The binder, an antibody Fv, covered a largely helical face of an MbcA/ParS/Xre antitoxin family protein from an unclassified Marinifilum. This surface combined aromatic and aliphatic side chains with an adjoining polar loop. All structures and outcomes here were computed, so every statement about binding is a prediction from a modelled interface and not a measurement.

Target: MKQDENKTIDDPTPEDLLVKGVELFGSKVKFDHWMNCPNSFLGEIKPYYLMFESGGIKKIYDELIRLEYGVFR

Starting design: VH: EVQLVESGGGLVQPKGSLKLSCAASGFTFSDYDMNWVRQAPGKGLEWVARIHKKSYGGVTYYADSVKDRFTISRDDSQSMLYLQMNNLKTEDTAMYYCVRSSFQYWGQGTSVTVSS VL: DIQMTQSPASLSASVGETVTITCRASGNTYLQVAWFQQKQGKSPQLLVYNINNLEDGVPSRFSGSGSGTQYSLKINSLQPEDFGSYYCQHASEISATFGGGTKLEIK

Predicted complex (target, then binder):
């Protein structure tokens, strides 16, 4: 796997988040479940709450990119 | 437990000024964006202003109805949120709520009445 | 800004009935739609976030749904404690917009 092929969006939109999440987890239902569970890498809160916070969408997106990299390694 | 306690409301004449305060406790205040939301007597909820956390630039945003008259600010060292209200109008009469970024936590509100 | 058009403005219903309150958004909400309950004399409380996720502690008789620009809050088997006002909301990291509200009165 080439690390150069992983895309990182500097200013992700909510749509970018949804596309990446569904891609990684295989369905919206599975992505929603992950988004609704407290997450230790995001401060022990449900990722959905970060969508209302400045910088929050990028934090979620970057975490999805990190998970994607680990899954394909 | 998260607590938000507003103060500084009262009776003021049109074109007057008033400064609202919100004391925050039970969470790391500097980690959160903050909002003011108001509700006129017998009416619905209206978002007023938002301030980002300082680590994200402290940028402020306002509803069109209050732009250029109201100023939201924060003091992270004292865990305080403020709303400076200038050139007040009768339509600014409302209960004013301090609200944390995810809208899970609301204060009890402080009442502002703008009347001649 | 996204405008939220909420209906009905008021609603009367009996205990045990099912009621539905609706909101229409003026544009794409990107899943950022919430519902709030406000009991008389109290601050609003979050019921539903991101269209269909119940806030912890909210009874399962409440449910949110919607897609595109149309959203609904449904209350099954209405209880006496459910009377009050309900508001839909779109919110982002920049701003928020509330619907006009629905006053729910129990017969």
């Amino acid at each position: 796997m080439k690390q150069d092929e992983n895309k990182t969006i500097d200013d992700p939109t909510p749509e970018d988040l949804l596309v990446k999440g569904v891609e990684l987890f295989g369905s919206k239902v599975k992505f929603d479940h992950w988004m609704n569970c407290p997450n230790s890498f995001l401060g022990e809160i449900k990722p959905y709450y970060l969508m209302f916070e400045s910088g929050g969408i990028k934090k979620i997106y970057d975490e999805l990119i990190r998970l994607e990299y680990g899954v394909f390694r | 437990e998260v607590q938000l306690v507003e103060s500084g409301g009262g009776l003021v004449q049109p074109k007057g000024s008033l400064k609202l305060s919100c004391a925050a406790s039970g969470f790391t205040f500097s980690d959160y964006d903050m909002n003011w939301v108001r509700q006129a007597p017998g009416k619905g909820l209206e978002w007023v202003a938002r301030i980002h956390k300082k680590s994200y630039g402290g940028v402020t945003y306002y509803a069109d109805s209050v732009k250029d008259r109201f100023t939201i600010s924060r003091d992270d060292s004292q865990s305080m949120l403020y709303l400076q209200m200038n050139n007040l109008k009768t339509e600014d009469t409302a209960m004013y709520y301090c609200v944390r970024s995810s809208f899970q936590y609301w204060g009890q509100g402080t009442s502002v009445t703008v009347s001649s | 800004d996204i405008q939220m058009t909420q209906s009905p403005a008021s609603l009367s219903a009996s205990v045990g009935e099912t009621v539905t309150i609706t909101c229409r958004a003026s544009g794409n909400t990107y899943l950022q739609v919430a519902w709030f309950q406000q009991k008389q004399g109290k601050s609003p409380q979050l019921l539903v976030y991101n269209i269909n996720n119940l806030e912890d502690g909210v009874p399962s008789r409440f449910s949110g749904s919607g897609s595109g620009t149309q959203y609904s809050l449904k209350i099954n088997s209405l209880q006496p404690e459910d009377f009050g006002s309900y508001y839909c909301q779109h919110a982002s990291e920049i701003s928020a917009t509330f619907g006009g509200g629905t006053k729910l009165e129990i017969k």

Numbering is sequential along each chain, and binder residues are marked VH or VL. At the start, VH gathered around the target's Glu53 and Ser54 and reached its Tyr49, while VL spread from the target's Pro14 and Glu15 across Tyr48, Met51 and Phe52. Each mutant was made from and compared with the template, meaning the best design so far.

Changing VL Tyr30 to Thr, in CDR-L1, gave a predicted gain. The tyrosine had rested against the target's Pro14 and Glu15. Threonine kept those contacts and added a hydrogen bond to Glu15, while VL Leu31 settled against the target's Met51. A short hydroxyl side chain seemed well placed for this acidic partner, and the mutant became the template.

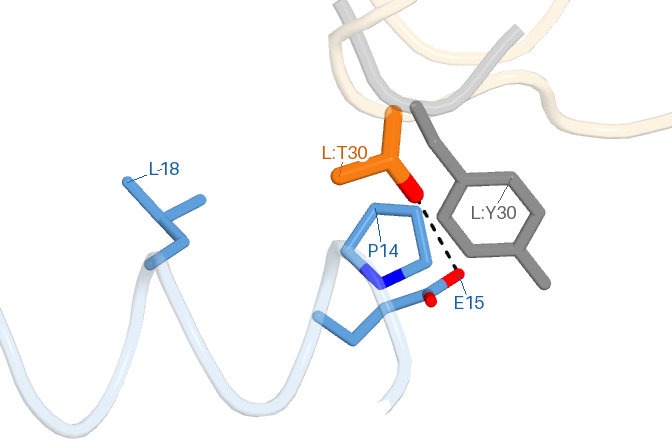
VL Tyr30 to Thr beside the target's Pro14, Glu15 and Leu18, with the old side chain gray, the new one orange and the target blue. Throughout, dashed lines are the polar contacts of just the one model drawn; the description keeps to bonds found in a majority of the models.

With VL Thr30 to Leu and VL Leu31 to Val, the modelled interface deteriorated. Both new residues kept their predecessors' packing partners, but leucine had no hydroxyl to offer the target's Glu15. The hydrogen bond that the template made from VL Asn53 to the target's Asn36 also disappeared. Either loss may have mattered.

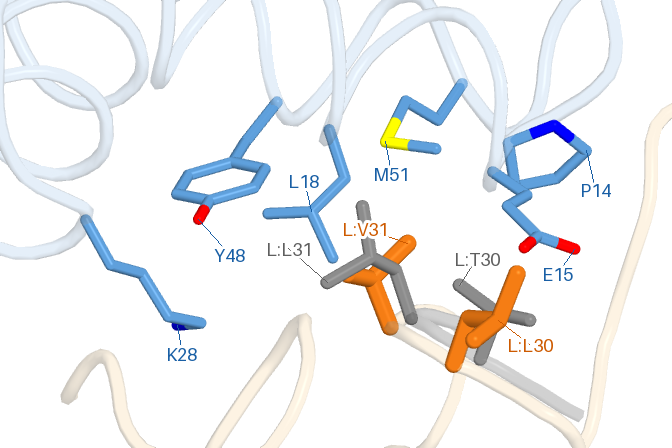
VL Thr30 to Leu and Leu31 to Val near the target's Pro14, Glu15 and Met51.

VL Asn53 to Leu and VL Glu55 to Arg, both in CDR-L2, were together expected to hurt. Leucine lay against the target's Asn36 and Tyr48 but could not hydrogen-bond to Asn36. Arginine only grazed the target's Tyr49, to which the glutamate had been hydrogen-bonded. VL Asn50 also left the target's Phe52. Packing apparently did not make up for the polar contacts.

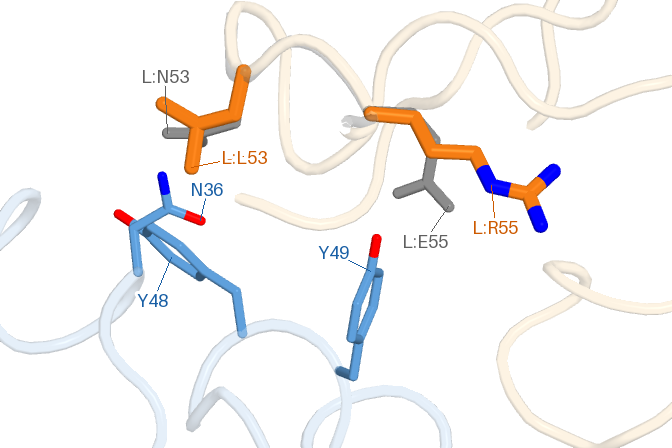
VL Asn53 to Leu and Glu55 to Arg with the target's Asn36, Tyr48 and Tyr49.

Combining VH Gln104 to Glu with VL Leu31 to Phe brought a large predicted loss. The glutamine, in CDR-H3, had leaned on the target's Tyr49, and the leucine on its Met51. The mutant could not be placed reliably on the target, so the effects of the added charge and added bulk stayed unresolved.

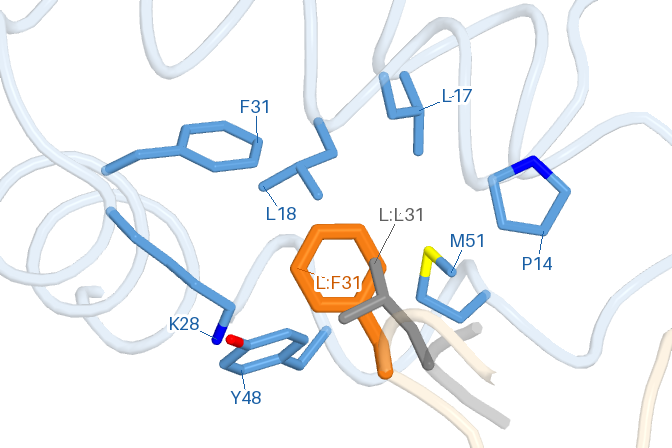
VL Leu31 to Phe among the target's Leu17, Leu18, Phe31 and Met51.

A mutant carrying only VL Asn50 to Leu was predicted to bind worse. This CDR-L2 asparagine had touched the target's Tyr48 and Phe52 and hydrogen-bonded to the Tyr48 backbone. Leucine extended the packing to Met51 but lost that bond, and VL Asn53 lost its bond to the target's Asn36. Even among aromatic neighbours, a polar side chain seemed more useful.

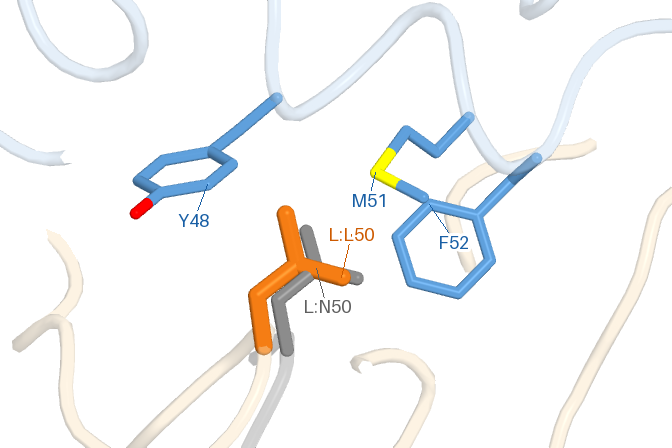
VL Asn50 to Leu with the target's Tyr48, Met51 and Phe52.

VH Asp33 to Gly, in CDR-H1, was expected to hurt badly. The aspartate had fitted against the target's Glu53 and Ser54, bonding through its own backbone to Glu53 and to both the backbone and side chain of Ser54. With glycine, the binding mode became uncertain. The Ser54 bonds probably outweighed any repulsion from Glu53.

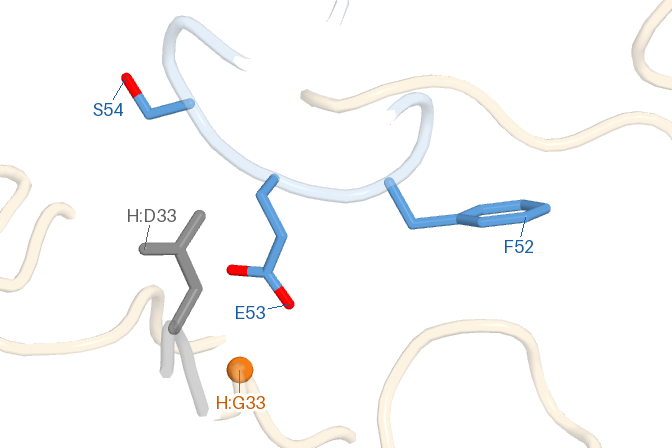
VH Asp33 to Gly beside the target's Phe52, Glu53 and Ser54.

The modelled interface deteriorated sharply with VH Tyr56 to Phe and VL Asn50 to Asp. The tyrosine, in CDR-H2, had covered the target's Ser54 and Gly55. Aspartate cannot donate a side-chain hydrogen bond as asparagine can, which might have mattered at the target's Tyr48 backbone. No dependable complex emerged, however, and neither change could be singled out.

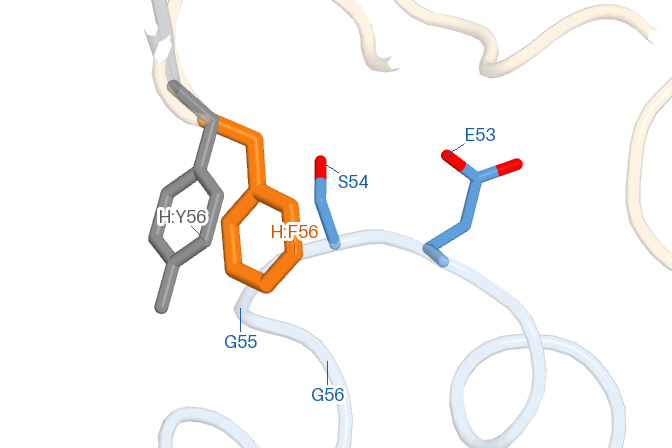
VH Tyr56 to Phe, overlaid on the template's pose, near the target's Ser54 and Gly55.

Two CDR-H3 changes, VH Ser101 to Ile and VH Gln104 to Arg, produced a large predicted loss. The serine had hydrogen-bonded to the target's Glu53, which an isoleucine side chain cannot do, and arginine added length and charge where glutamine had met the target's Tyr49. The mutant's position was too uncertain to test either explanation.

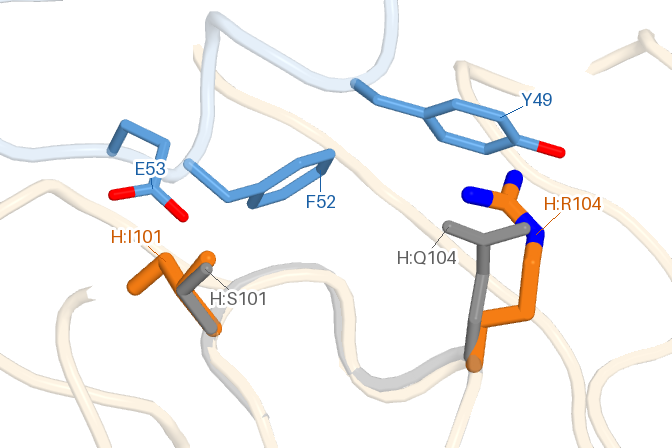
VH Ser101 to Ile and Gln104 to Arg, overlaid on the template's pose, with the target's Tyr49, Phe52 and Glu53.

With VH Asp33 to Ser, the design was predicted to bind much worse. Serine removed the like charge beside the target's Glu53 and could still form hydrogen bonds, yet it gave no trustworthy placement, just like glycine. Together, these mutants suggested that the target's Ser54 needed the reach and accepting oxygens of the carboxylate.

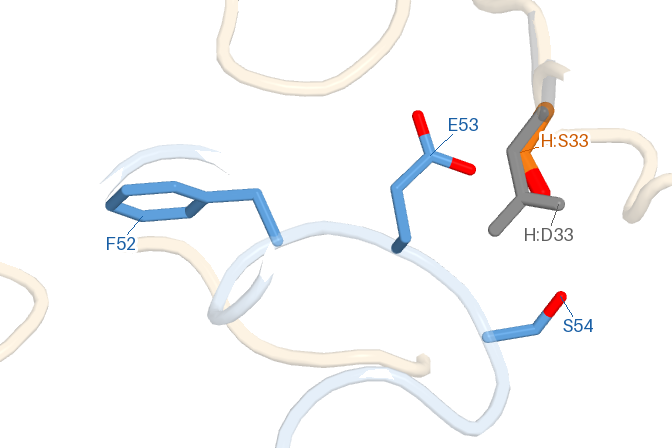
VH Asp33 to Ser, overlaid on the template's pose, beside the target's Glu53 and Ser54.

VH His52 to Tyr, in CDR-H2, was expected to hurt severely. The histidine had sat against the target's Ser54, and with tyrosine the Fv found no convincing position. The longer side chain may have crowded the hydrogen bonds around that serine.

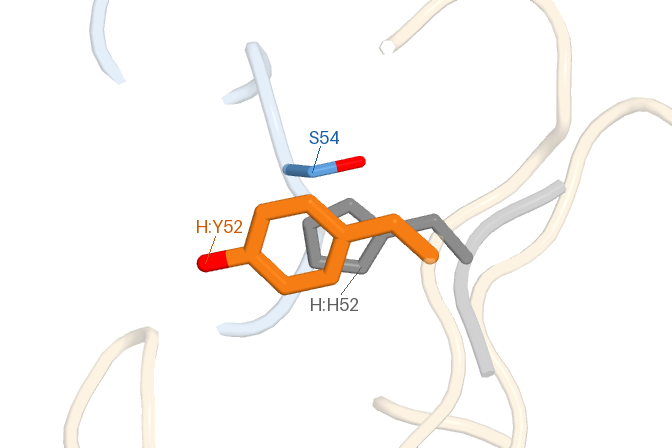
VH His52 to Tyr next to the target's Ser54.

Pairing VH Gln104 to Phe with VL Leu31 to Phe gave a predicted loss. VH Phe104 met the target's Phe52 in place of Tyr49, while VL Phe31 kept the target's Met51 and also reached Leu18 and Tyr48. Broader hydrophobic contact was not enough, and the contacts did not show which change was responsible.

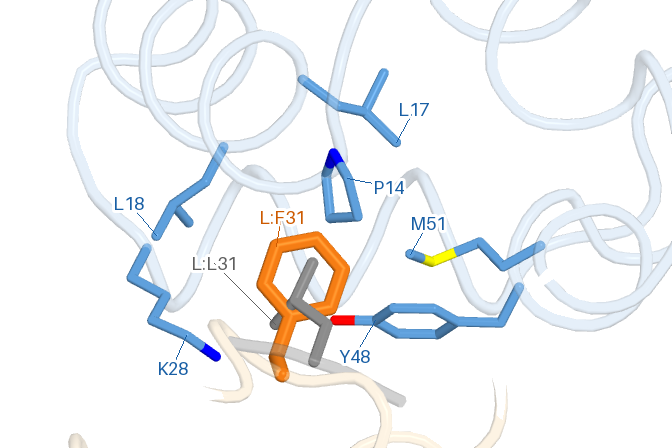
VL Leu31 to Phe among the target's Leu18, Tyr48 and Met51.

The mutant with VH Ser101 to His and VL Ser92 to Gly was predicted to bind worse. Histidine preserved the hydrogen bond to the target's Glu53 and added packing there and at Phe52. Position 92, in CDR-L3, stayed peripheral, while VL Glu93 came against the target's Glu53. That meeting of like charges, or a looser loop with glycine, could have been the cost.

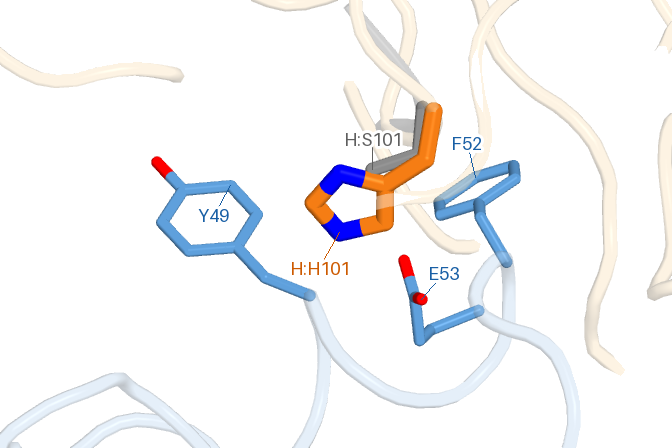
VH Ser101 to His with the target's Tyr49, Phe52 and Glu53.

VH Tyr56 to Glu together with VL Glu93 to Ser improved the modelled interface. Both positions kept touching the target's Ser54 but let go of Gly55, including the backbone hydrogen bond from VL Glu93. VH Lys53, already salt-bridged to the target's Glu53, now also lay against it. Moving an acid from CDR-L3 to CDR-H2 may have suited this acidic loop, though neither change was tested alone. Both entered the template.

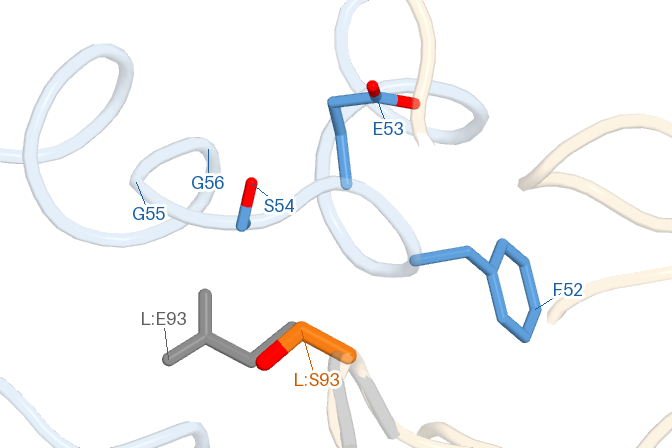
VL Glu93 to Ser beside the target's Glu53, Ser54 and Gly55.

A large predicted loss followed VH Ser102 to Gly with VL Leu31 to Phe. The CDR-H3 serine had nestled against the target's Tyr49 and Phe52, whereas glycine merely brushed Phe52. VL Phe31 added the target's Leu18 to Met51, but VH Lys53 lost its packing against the target's Glu53. Removing the small side chain may have left a gap, although phenylalanine at VL 31 had also featured in earlier losses.

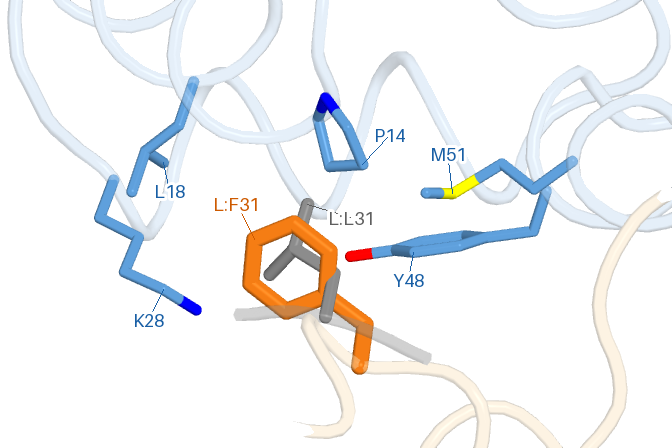
VL Leu31 to Phe near the target's Leu18, Tyr48 and Met51.

VL Glu55 to Met and VL Ala91 to Arg left predicted binding about the same. Methionine gave up the hydrogen bond to the target's Tyr49, and arginine touched its Phe52 as alanine had. CDR-L1 gained contact with the target's Pro14 and Leu18, while VH Ser102 and VH Lys53 lost packing. These shifts seemed to cancel, and the template was kept.

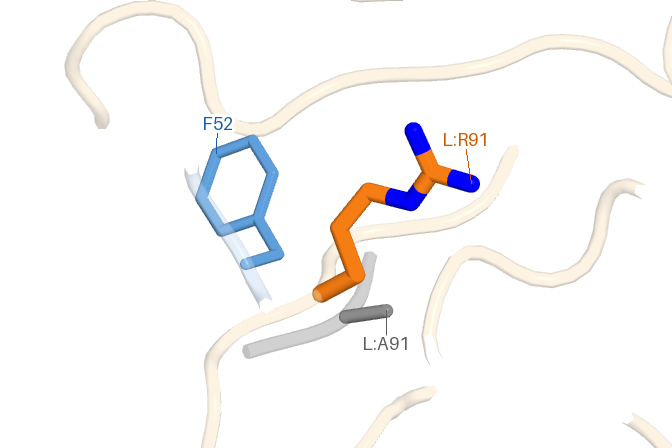
VL Ala91 to Arg beside the target's Phe52.

On its own, VL Asn53 to Val was expected to hurt. Valine touched the target's Asn36 without hydrogen-bonding to it and lost contact with Tyr48. New backbone bonds from VL Leu31 and VL Asn50 to the target's Tyr48 did not compensate. As with leucine, a nonpolar side chain seemed a poor partner for the target's amide.

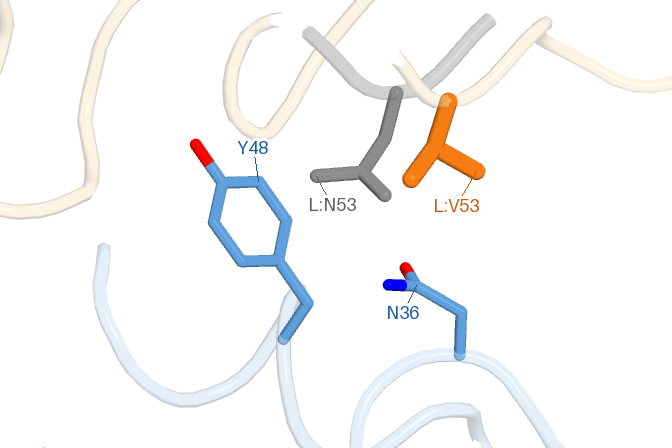
VL Asn53 to Val with the target's Asn36 and Tyr48.

Changing VH Tyr32 to Leu and VL Asp56 to Phe made the modelled interface deteriorate. VH position 32 stayed on the fringe of the target's Glu53. In CDR-L2, phenylalanine gave up the aspartate's salt bridge to the target's Lys46 and found no lasting partner. VH Ser102 and VH Gln104 also slipped off the target's Tyr49. The salt bridge was a plausible, though unisolated, part of the cost.

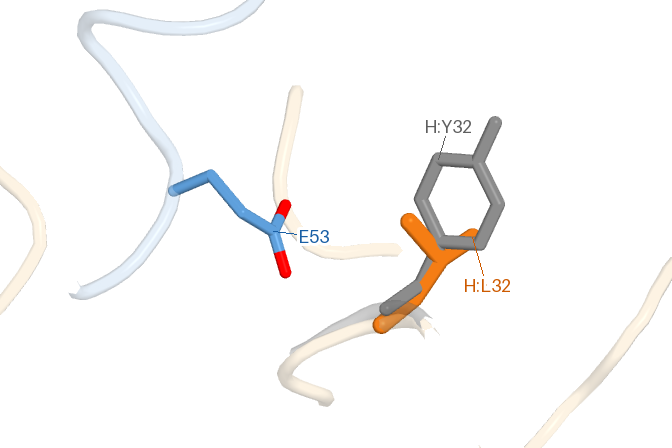
VH Tyr32 to Leu near the target's Glu53.

VL Val33 to Phe with VL Tyr49 to Asn gave a large predicted gain. The CDR-L1 valine had made no stable contact, and phenylalanine only skimmed the target's Tyr48. The framework tyrosine had hydrogen-bonded to the target's Asn36 and Lys46 and lain against Tyr48 and Tyr49, of which asparagine kept only Tyr48. VL Asn53 lost its bond to the target's Asn36 too. In return, VL Thr30 reached the target's Leu18, and VL Leu31 reached Leu18 and Phe31. Redistributing bulk may have seated CDR-L1 more deeply, but the contacts explained the gain only partly. Both changes were kept.

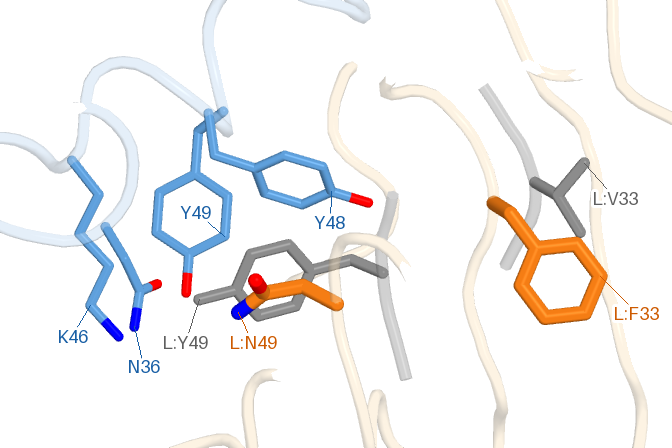
VL Tyr49 to Asn and Val33 to Phe with the target's Asn36, Lys46, Tyr48 and Tyr49.

This mutant was the best overall and was predicted to bind much better than the start, with a confidently modelled interface. It carried VH Tyr56 to Glu and, in VL, Tyr30 to Thr, Val33 to Phe, Tyr49 to Asn and Glu93 to Ser.

Final design: VH: EVQLVESGGGLVQPKGSLKLSCAASGFTFSDYDMNWVRQAPGKGLEWVARIHKKSEGGVTYYADSVKDRFTISRDDSQSMLYLQMNNLKTEDTAMYYCVRSSFQYWGQGTSVTVSS VL: DIQMTQSPASLSASVGETVTITCRASGNTTLQFAWFQQKQGKSPQLLVNNINNLEDGVPSRFSGSGSGTQYSLKINSLQPEDFGSYYCQHASSISATFGGGTKLEIK

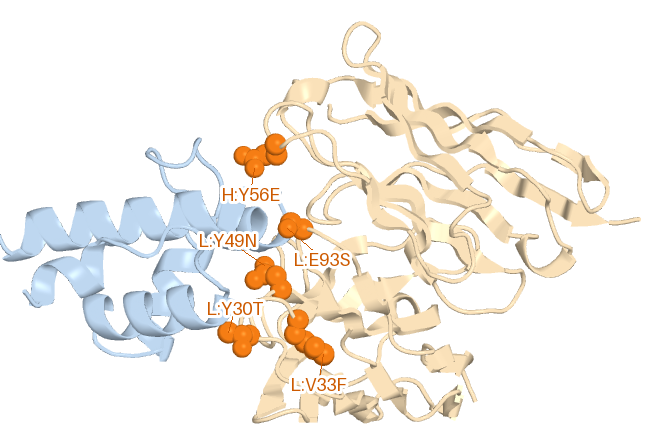
The whole final complex, with the target pale blue, the binder pale orange and side chains that differ from the start as orange spheres.

The predictions favored a close polar fit around the target's Glu53 and Ser54, built on VH Asp33 and VH His52, with VH Lys53 and VH Ser101 bonding to Glu53. On the helical face, they favored a small hydroxyl residue at VL 30 for the target's Glu15, and leucine at VL 31 against its Leu17, Leu18, Phe31 and Met51. Around the target's Asp32, Asn36 and Tyr48, asparagines at VL 50 and 53 did better than aliphatic replacements. The best design also held the target's Lys46 with acidic VL Glu55 and VL Asp56, and its Tyr49 with VH Ser102 and VH Gln104. Two pairs were favored only as pairs: VH Glu56 with VL Ser93, and VL Phe33 with VL Asn49.

The predictions argued against shortening VH Asp33, enlarging VH His52, or making VL 50 or 53 hydrophobic. Phenylalanine at VL 31 and replacements for VH Gln104 appeared only in mutants with predicted losses, though always alongside another change.